Biochemist: The target is a bacterial sensory transduction regulator, with this sequence: MTNPNSIENLILSIDQLLESLGISCFVERDALAVALAGTDAPSYEFGLFAFSLDGEAVLLGVRSAADVLGFDTAACPALAIAPFNLAQTQLLLNQINQHEIKAGSLAIDPTDARLTFIWTFPVTWQPDVDLAGMVLGTASAVDHYFCAIKDCMVHGITAADALAAHRARIEDSAETDRKVRRLLGEEDCETVFRRLLADTEI

The starting minibinder is: MSEKKKFFKLLGSVINVLEKSDDEERVSEMIEVIAQFAKRLGITAEEIAKNQKEHGNSEVLKRLLEKVKNS

A model of the two together, with the target as the first chain:
Amino acid sequence: MTNPNSIENLILSIDQLLESLGISCFVERDALAVALAGTDAPSYEFGLFAFSLDGEAVLLGVRSAADVLGFDTAACPALAIAPFNLAQTQLLLNQINQHEIKAGSLAIDPTDARLTFIWTFPVTWQPDVDLAGMVLGTASAVDHYFCAIKDCMVHGITAADALAAHRARIEDSAETDRKVRRLLGEEDCETVFRRLLADTEI
Amino acid sequence: MSEKKKFFKLLGSVINVLEKSDDEERVSEMIEVIAQFAKRLGITAEEIAKNQKEHGNSEVLKRLLEKVKNS
């Protein structure tokens, strides 16, 4: 029996939606691969999958993954992660999953060392779930923590220091946003932009 | 060189604030000002688009890119 909400149909509808947004998609074996330009991650791969009980899908999952090591390290296989760096990455992931994320989880895929985000939900939430929004949201979550994970995995920074740097970057951006908003209320735009540019630290 | 880097570091925050503003006159003025500074610094629309990928659906960014291309 063909179910209009089957995994195949959901993948096709997400593919069509992403194509309409100008995002090229590649579908392979019930998975959707999408190359998105993230701020910090070079590209993302997405998957949609189901868990079945008695031949009936009961959970749907959305997965995004990004290469932390980069495509150029394809000649440096998954063994490129120093044991200290991997341990710190896992500690950082534990902190993020426990205290930062309210649904889903971040992980390192043991087979290829990619940073992954997985979120699952009951099939009964369909069709009330915005699947395209969830796919893009999982990519956004991966992108949000990408630099902190890379600090640990590639640069050997401790989990505590990587998280502190991540939080400092967020606060610095928020301070800048507040300063921009304040100055726009007080002065002409040319003066505001010139002043902000002069005050910006590299 | 360092002015370009400052421009790009600042740009994201300015776009964020402009997107949330309901003052269309100020938004249009600031877009024009940003485009003028980009031109003076030799920054192309392509460089801005690459730098601001996270704002890919932003109407403010689209308007800025058009102003830079047409300057």

Structural biologist: All structures here, and all judgments of whether binding rises, falls or holds, are computed rather than measured.

Biochemist: The first candidate is F37Y. In helix 2, the binder's Phe37 rests against the target's Phe193, Arg194 and Leu197. Would this mutation hurt its grip?

Structural biologist: No, predicted binding holds steady, so Phe37 stays. Tyrosine keeps the target's Phe193 and Leu197 and trades Arg194 for a hydrogen bond to Glu190. The shared aromatic ring probably does most of the work.

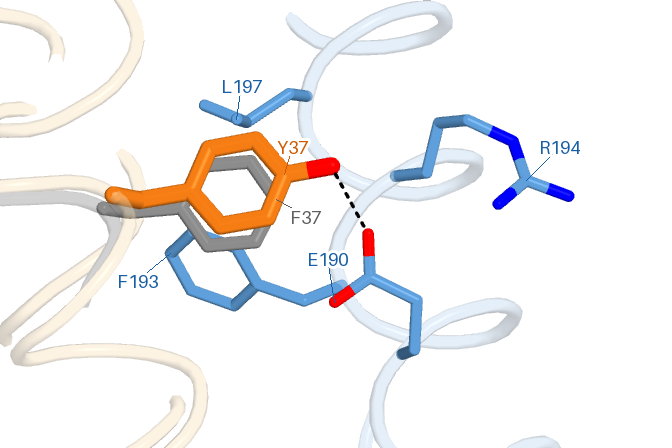
F37Y near the target's Glu190, Phe193 and Leu197, with the old side chain gray, the new one orange and target residues blue. Each close-up shows one of several predicted models, with close polar atoms joined by dashes; the description keeps to bonds found in a majority of the models.

Biochemist: Explain what K5E, S13E, M30I and R40E do together. Lys5 touches the target's Ile202, Ser13 hydrogen-bonds to its Asp177, and Met30 nestles among its Leu184, Cys189, Val192 and Phe193. Arg40 has no consistent partner.

Structural biologist: They severely impair predicted binding and are dropped. No reliable complex emerges. Glutamate might repel the target's Asp177, and branched isoleucine might fit poorly, but no mutation can be singled out.

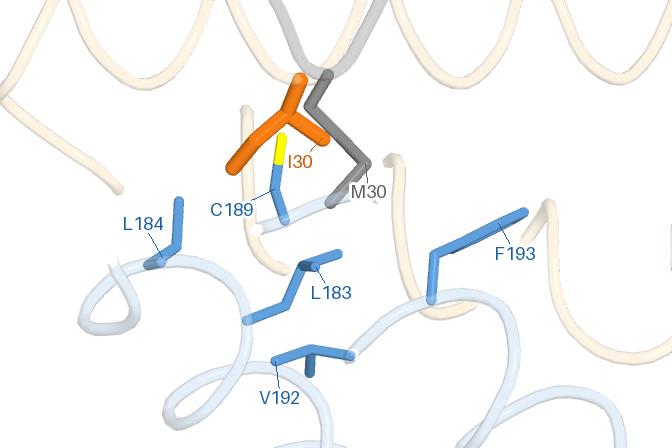
M30I with the target's Leu184, Cys189, Val192 and Phe193.

Biochemist: Glu3, in the binder's helix 1, only grazes the target's Leu197. How does E3D fare against the current lead?

Structural biologist: About equally in the prediction, so it isn't kept. Aspartate grazes the same leucine, and shortening an acidic side chain at the fringe seems to matter little.

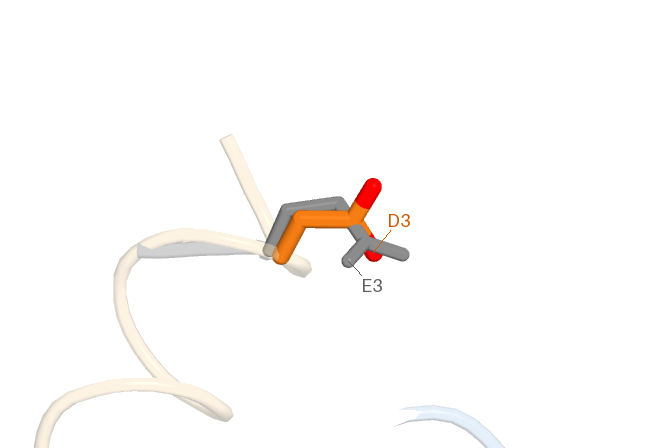
E3D, with the old binder laid onto the new pose and no target residue close enough to draw.

Biochemist: Leu10, in the same helix, sits against the target's Phe193, Leu196 and Leu197. I claim L10M makes a better binder. Agree or disagree?

Structural biologist: Disagree; it is predicted to bind worse, and Leu10 stays. Methionine keeps those partners and the binder's Lys6 gains Leu197, but its Val14 loses Phe193 and its Arg40 nears the target's like-charged Arg194. Those indirect shifts may be the cost.

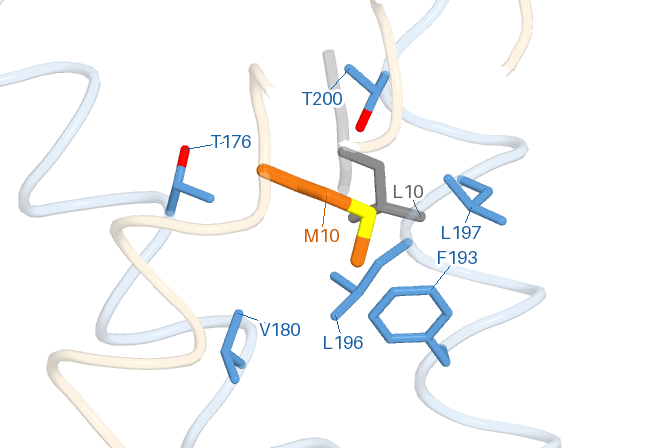
L10M with the target's Phe193, Leu196 and Leu197.

Biochemist: How does binding shift, if at all, with K5Y, R26Y, M30Y and V33R? Lys5 and Met30 sit as before. Arg26 hydrogen-bonds to the target's backbone at Leu184 and Glu187, and Val33 touches its Cys189, Glu190 and Phe193.

Structural biologist: Predicted binding shifts far downward, leaving no trustworthy arrangement, so none is kept. Bulky or charged replacements may crowd helix 2's largely nonpolar contact surface, though their effects can't be separated.

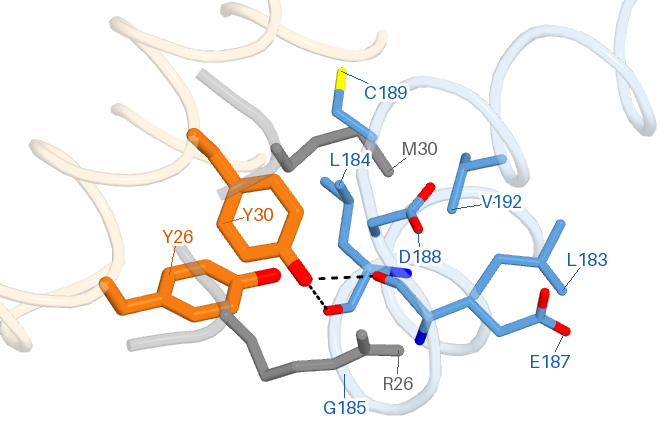
M30Y and R26Y with the target's Leu184, Glu187, Cys189 and Val192.

Biochemist: Ser13, in the binder's helix 1, touches the target's Thr176 and hydrogen-bonds to Asp177. In which direction does S13H push binding?

Structural biologist: Upward in the prediction, making this the current lead. Histidine preserves both interactions and also reaches the target's Ser173, although the binder's Val14 loses Val180. The ring probably covers more of this polar patch while still donating a hydrogen bond.

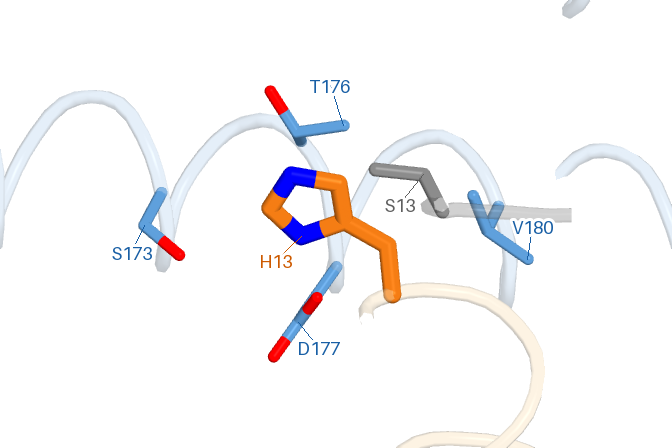
S13H with the target's Ser173, Thr176 and Asp177.

Biochemist: Would R26L, in helix 2, weaken the grip? The binder's Arg26 still makes its hydrogen bonds to the target's backbone at Leu184 and Glu187.

Structural biologist: No, modelled binding is about the same, and Arg26 stays. Leucine gives up those bonds and leans on the target's Leu184, while the binder's Met30 loses Val192 and its Lys53 loses Leu36. Nonpolar contact may compensate, or the bonds may contribute little.

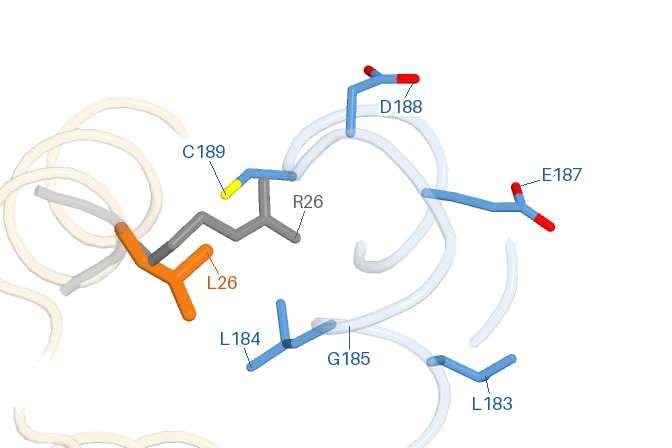
R26L with the target's Leu184 and Glu187.

Biochemist: In the current lead, Lys53 lies in a loop and touches the target's Leu36. Explain what K53F does to binding.

Structural biologist: It enhances predicted binding and joins His13 in the current lead. Phenylalanine contacts the target's Leu36 and Leu136. The binder's Ala49 and Lys50 also settle against Ile23, and Lys50 against Leu36. A nonpolar ring likely suits this greasy patch better than a charged amine.

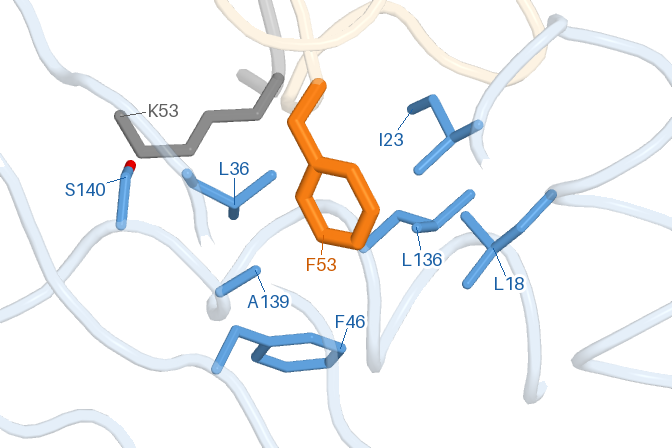
K53F with the target's Ile23, Leu36 and Leu136.

Biochemist: Ala49, in the binder's helix 3, touches the target's Leu21 and Ile23. How does A49E compare with the current lead?

Structural biologist: It fares worse in the prediction and is set aside. Glutamate touches the target's Gly22 instead. The binder's Lys50 loses Leu36, its Leu65 loses Leu21, and its Glu54 approaches the similarly negative Asp143. A larger, charged residue seems to disturb the close nonpolar fit.

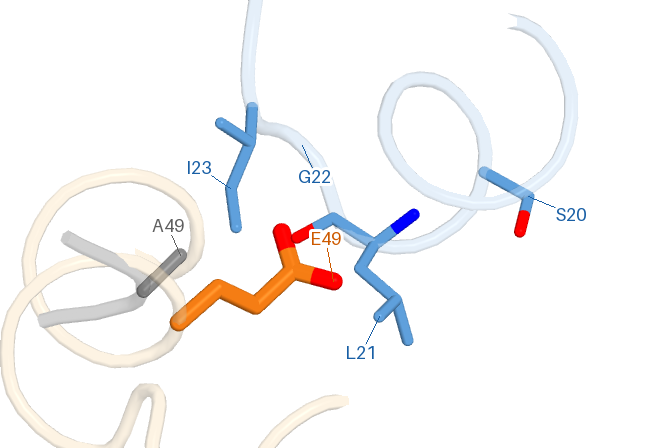
A49E with the target's Leu21, Gly22 and Ile23.

Biochemist: Asn51, also in helix 3, only brushes the target's Ala37, Gly38 and Thr39. Suppose I say N51W beats the current lead. Do you agree?

Structural biologist: I disagree; computed binding is worse, so Asn51 stays. Tryptophan finds no stable partner, and the binder's Asn57 loses a hydrogen bond to the target's Asp130. The large ring apparently has no pocket to fill.

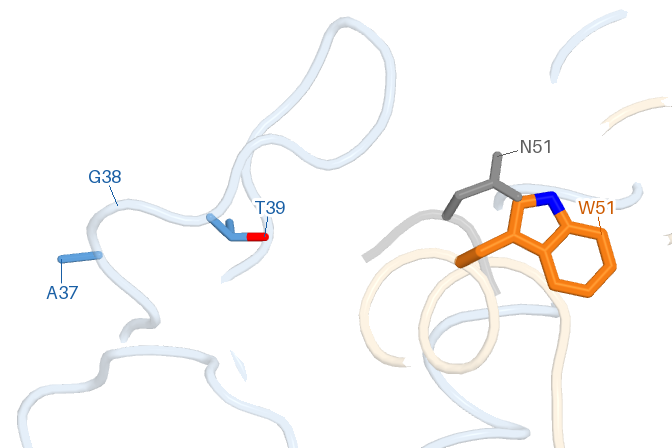
N51W with the target's Ala37, Gly38 and Thr39.

Biochemist: What shift, if any, comes with F7S, E29I, M30F and F53A? Phe7 meets the target's Phe193, Glu29 its Cys189, Met30 the patch around its Leu184, and Phe53 its Leu36 and Leu136.

Structural biologist: Predicted binding falls steeply, with no dependable complex, and the set is dropped. Stripping aromatic rings from both contact regions could be costly, but the helix 2 mutations might also contribute.

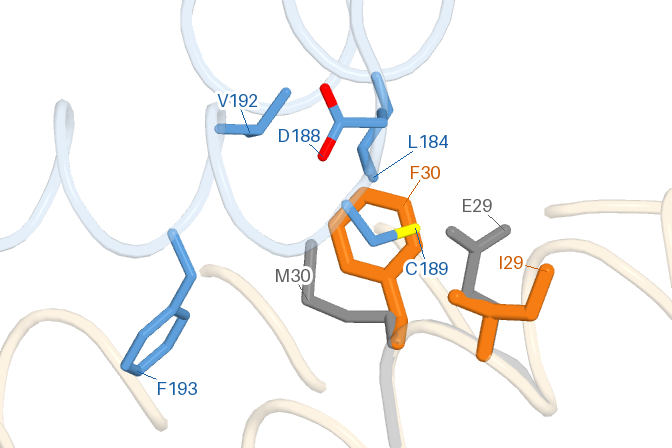
M30F and E29I near the target's Leu184, Cys189 and Phe193, with the variant laid onto the earlier design's pose.

Biochemist: Which way does F53H push binding? It replaces the binder's loop ring lying against the target's Leu36 and Leu136.

Structural biologist: Downward, by prediction, so Phe53 stays. Histidine keeps the target's Leu36 and hydrogen-bonds to Tyr44 and the Ala37 backbone, but loses Leu136, while the binder's Lys50 loses Leu36. Nonpolar coverage appears to be worth more here than added hydrogen bonds.

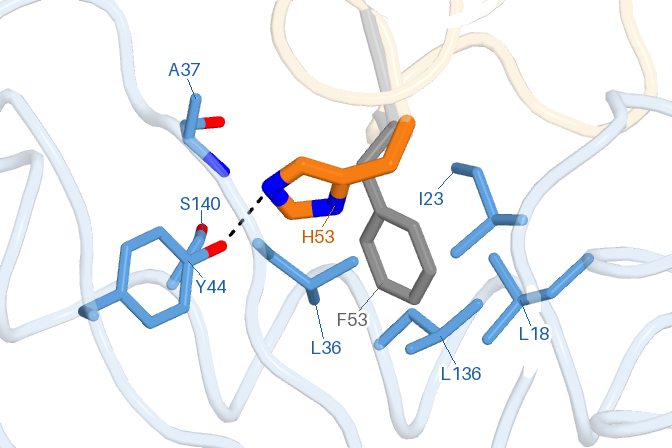
F53H with the target's Leu36, Ala37, Tyr44 and Leu136.

Biochemist: Would L10M hurt the grip now that His13 and Phe53 are present? Leu10 still contacts the target's Phe193, Leu196 and Leu197.

Structural biologist: No, predicted binding holds this time, though the mutation isn't kept. Methionine retains the target's two leucines and exchanges Phe193 for Thr176 and Thr200. The binder's Arg40 doesn't close on Arg194, although its Glu54 nears Asp143. Methionine's effect seems to depend on its surroundings, with no advantage in either setting.

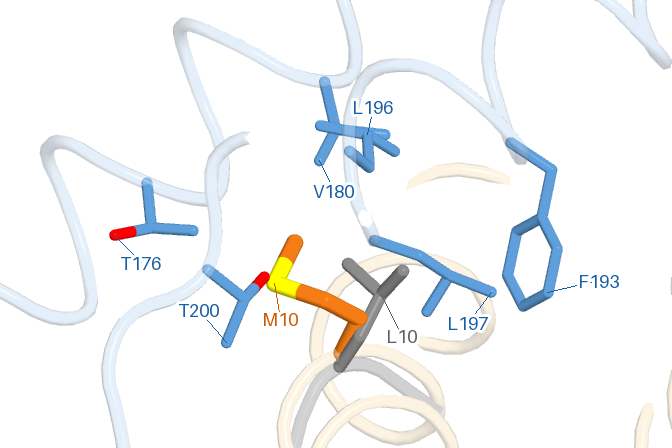
L10M with the target's Thr176, Leu196, Leu197 and Thr200.

Biochemist: Lys50, in the binder's helix 3, lies along the target's Ile23 and Leu36. Explain the effect of K50F.

Structural biologist: It impairs modelled binding, so Lys50 stays. Phenylalanine makes no lasting contact, and the binder's Ala49, Asn57 and Leu65 lose the target's Ile23, Asp130 and Leu21, respectively. Lysine's flexible hydrocarbon stem may fit where a rigid ring cannot.

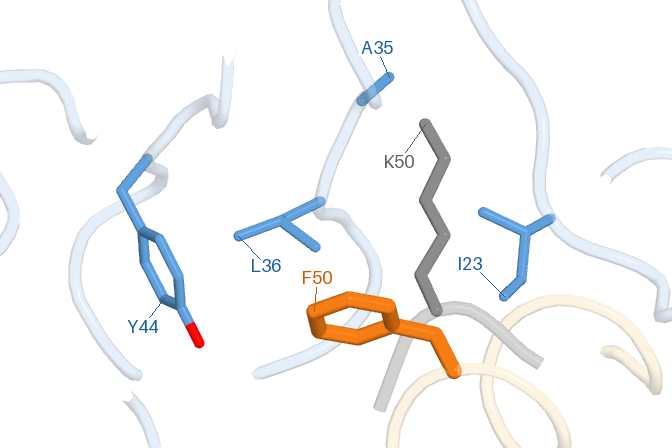
K50F with the target's Ile23 and Leu36.

Biochemist: How do L18M, I34L, F37Y and G56I fare together? The binder's Leu18 skims the target's Leu184, Ile34 touches Phe193, and Phe37 meets Phe193, Arg194 and Leu197. Gly56, in a loop, hardly reaches the target's Leu21 and Leu136.

Structural biologist: They fare better in the prediction, and all are kept. Ile56 now presses against the target's Leu21 and Leu136. Met18 still skims Leu184, Leu34 keeps Phe193, and Tyr37 holds Phe193 and Leu197. Elsewhere, the binder's Lys6 gains a hydrogen bond to Thr200's backbone, while its Met30 loses Val192 and Phe193. Filling the space beside glycine is a plausible benefit, and F37Y alone was neutral earlier, but no mutation can take the credit.

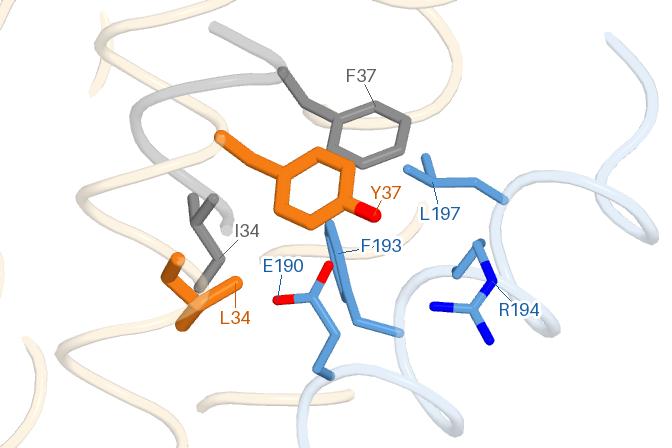
F37Y and I34L with the target's Glu190, Phe193, Arg194 and Leu197.

Biochemist: Which design is best overall?

Structural biologist: That one, carrying S13H, L18M, I34L, F37Y, K53F and G56I. It is predicted to bind far better than the start, with a confidently modelled interface. Its sequence is: MSEKKKFFKLLGHVINVMEKSDDEERVSEMIEVLAQYAKRLGITAEEIAKNQFEHINSEVLKRLLEKVKNS

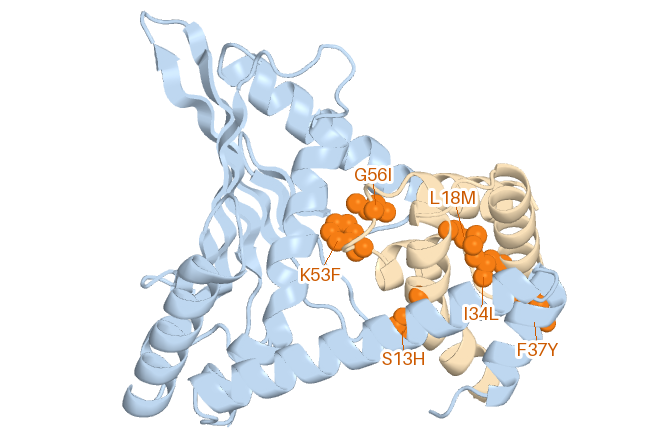
The whole final complex, with the target pale blue, the binder pale orange and side chains differing from the start as orange spheres.

Biochemist: So what does this target want from a binder?

Structural biologist: The predictions favor nonpolar coverage of two regions. Around the target's Leu184, Cys189, Phe193 and Leu197, the binder supplies Phe7, Leu10, Val14, Met30, Val33, Leu34 and an aromatic ring at 37. Beside them, histidine at 13 suits the target's polar patch at Asp177, while position 26 accepts arginine or leucine.

Around the target's Leu21, Ile23, Leu36 and Leu136, they favor phenylalanine at binder position 53, small alanine at 49 and flexible lysine at 50, with isoleucine at 56 a likely but unisolated help.

They disfavor glutamate at 49, large rings at 50 or 51, and trading Phe53's nonpolar contact for hydrogen bonds. Be wary, too, of replacing several interface residues along with Met30: every such candidate loses its predicted complex, although Met30 itself is never tested alone.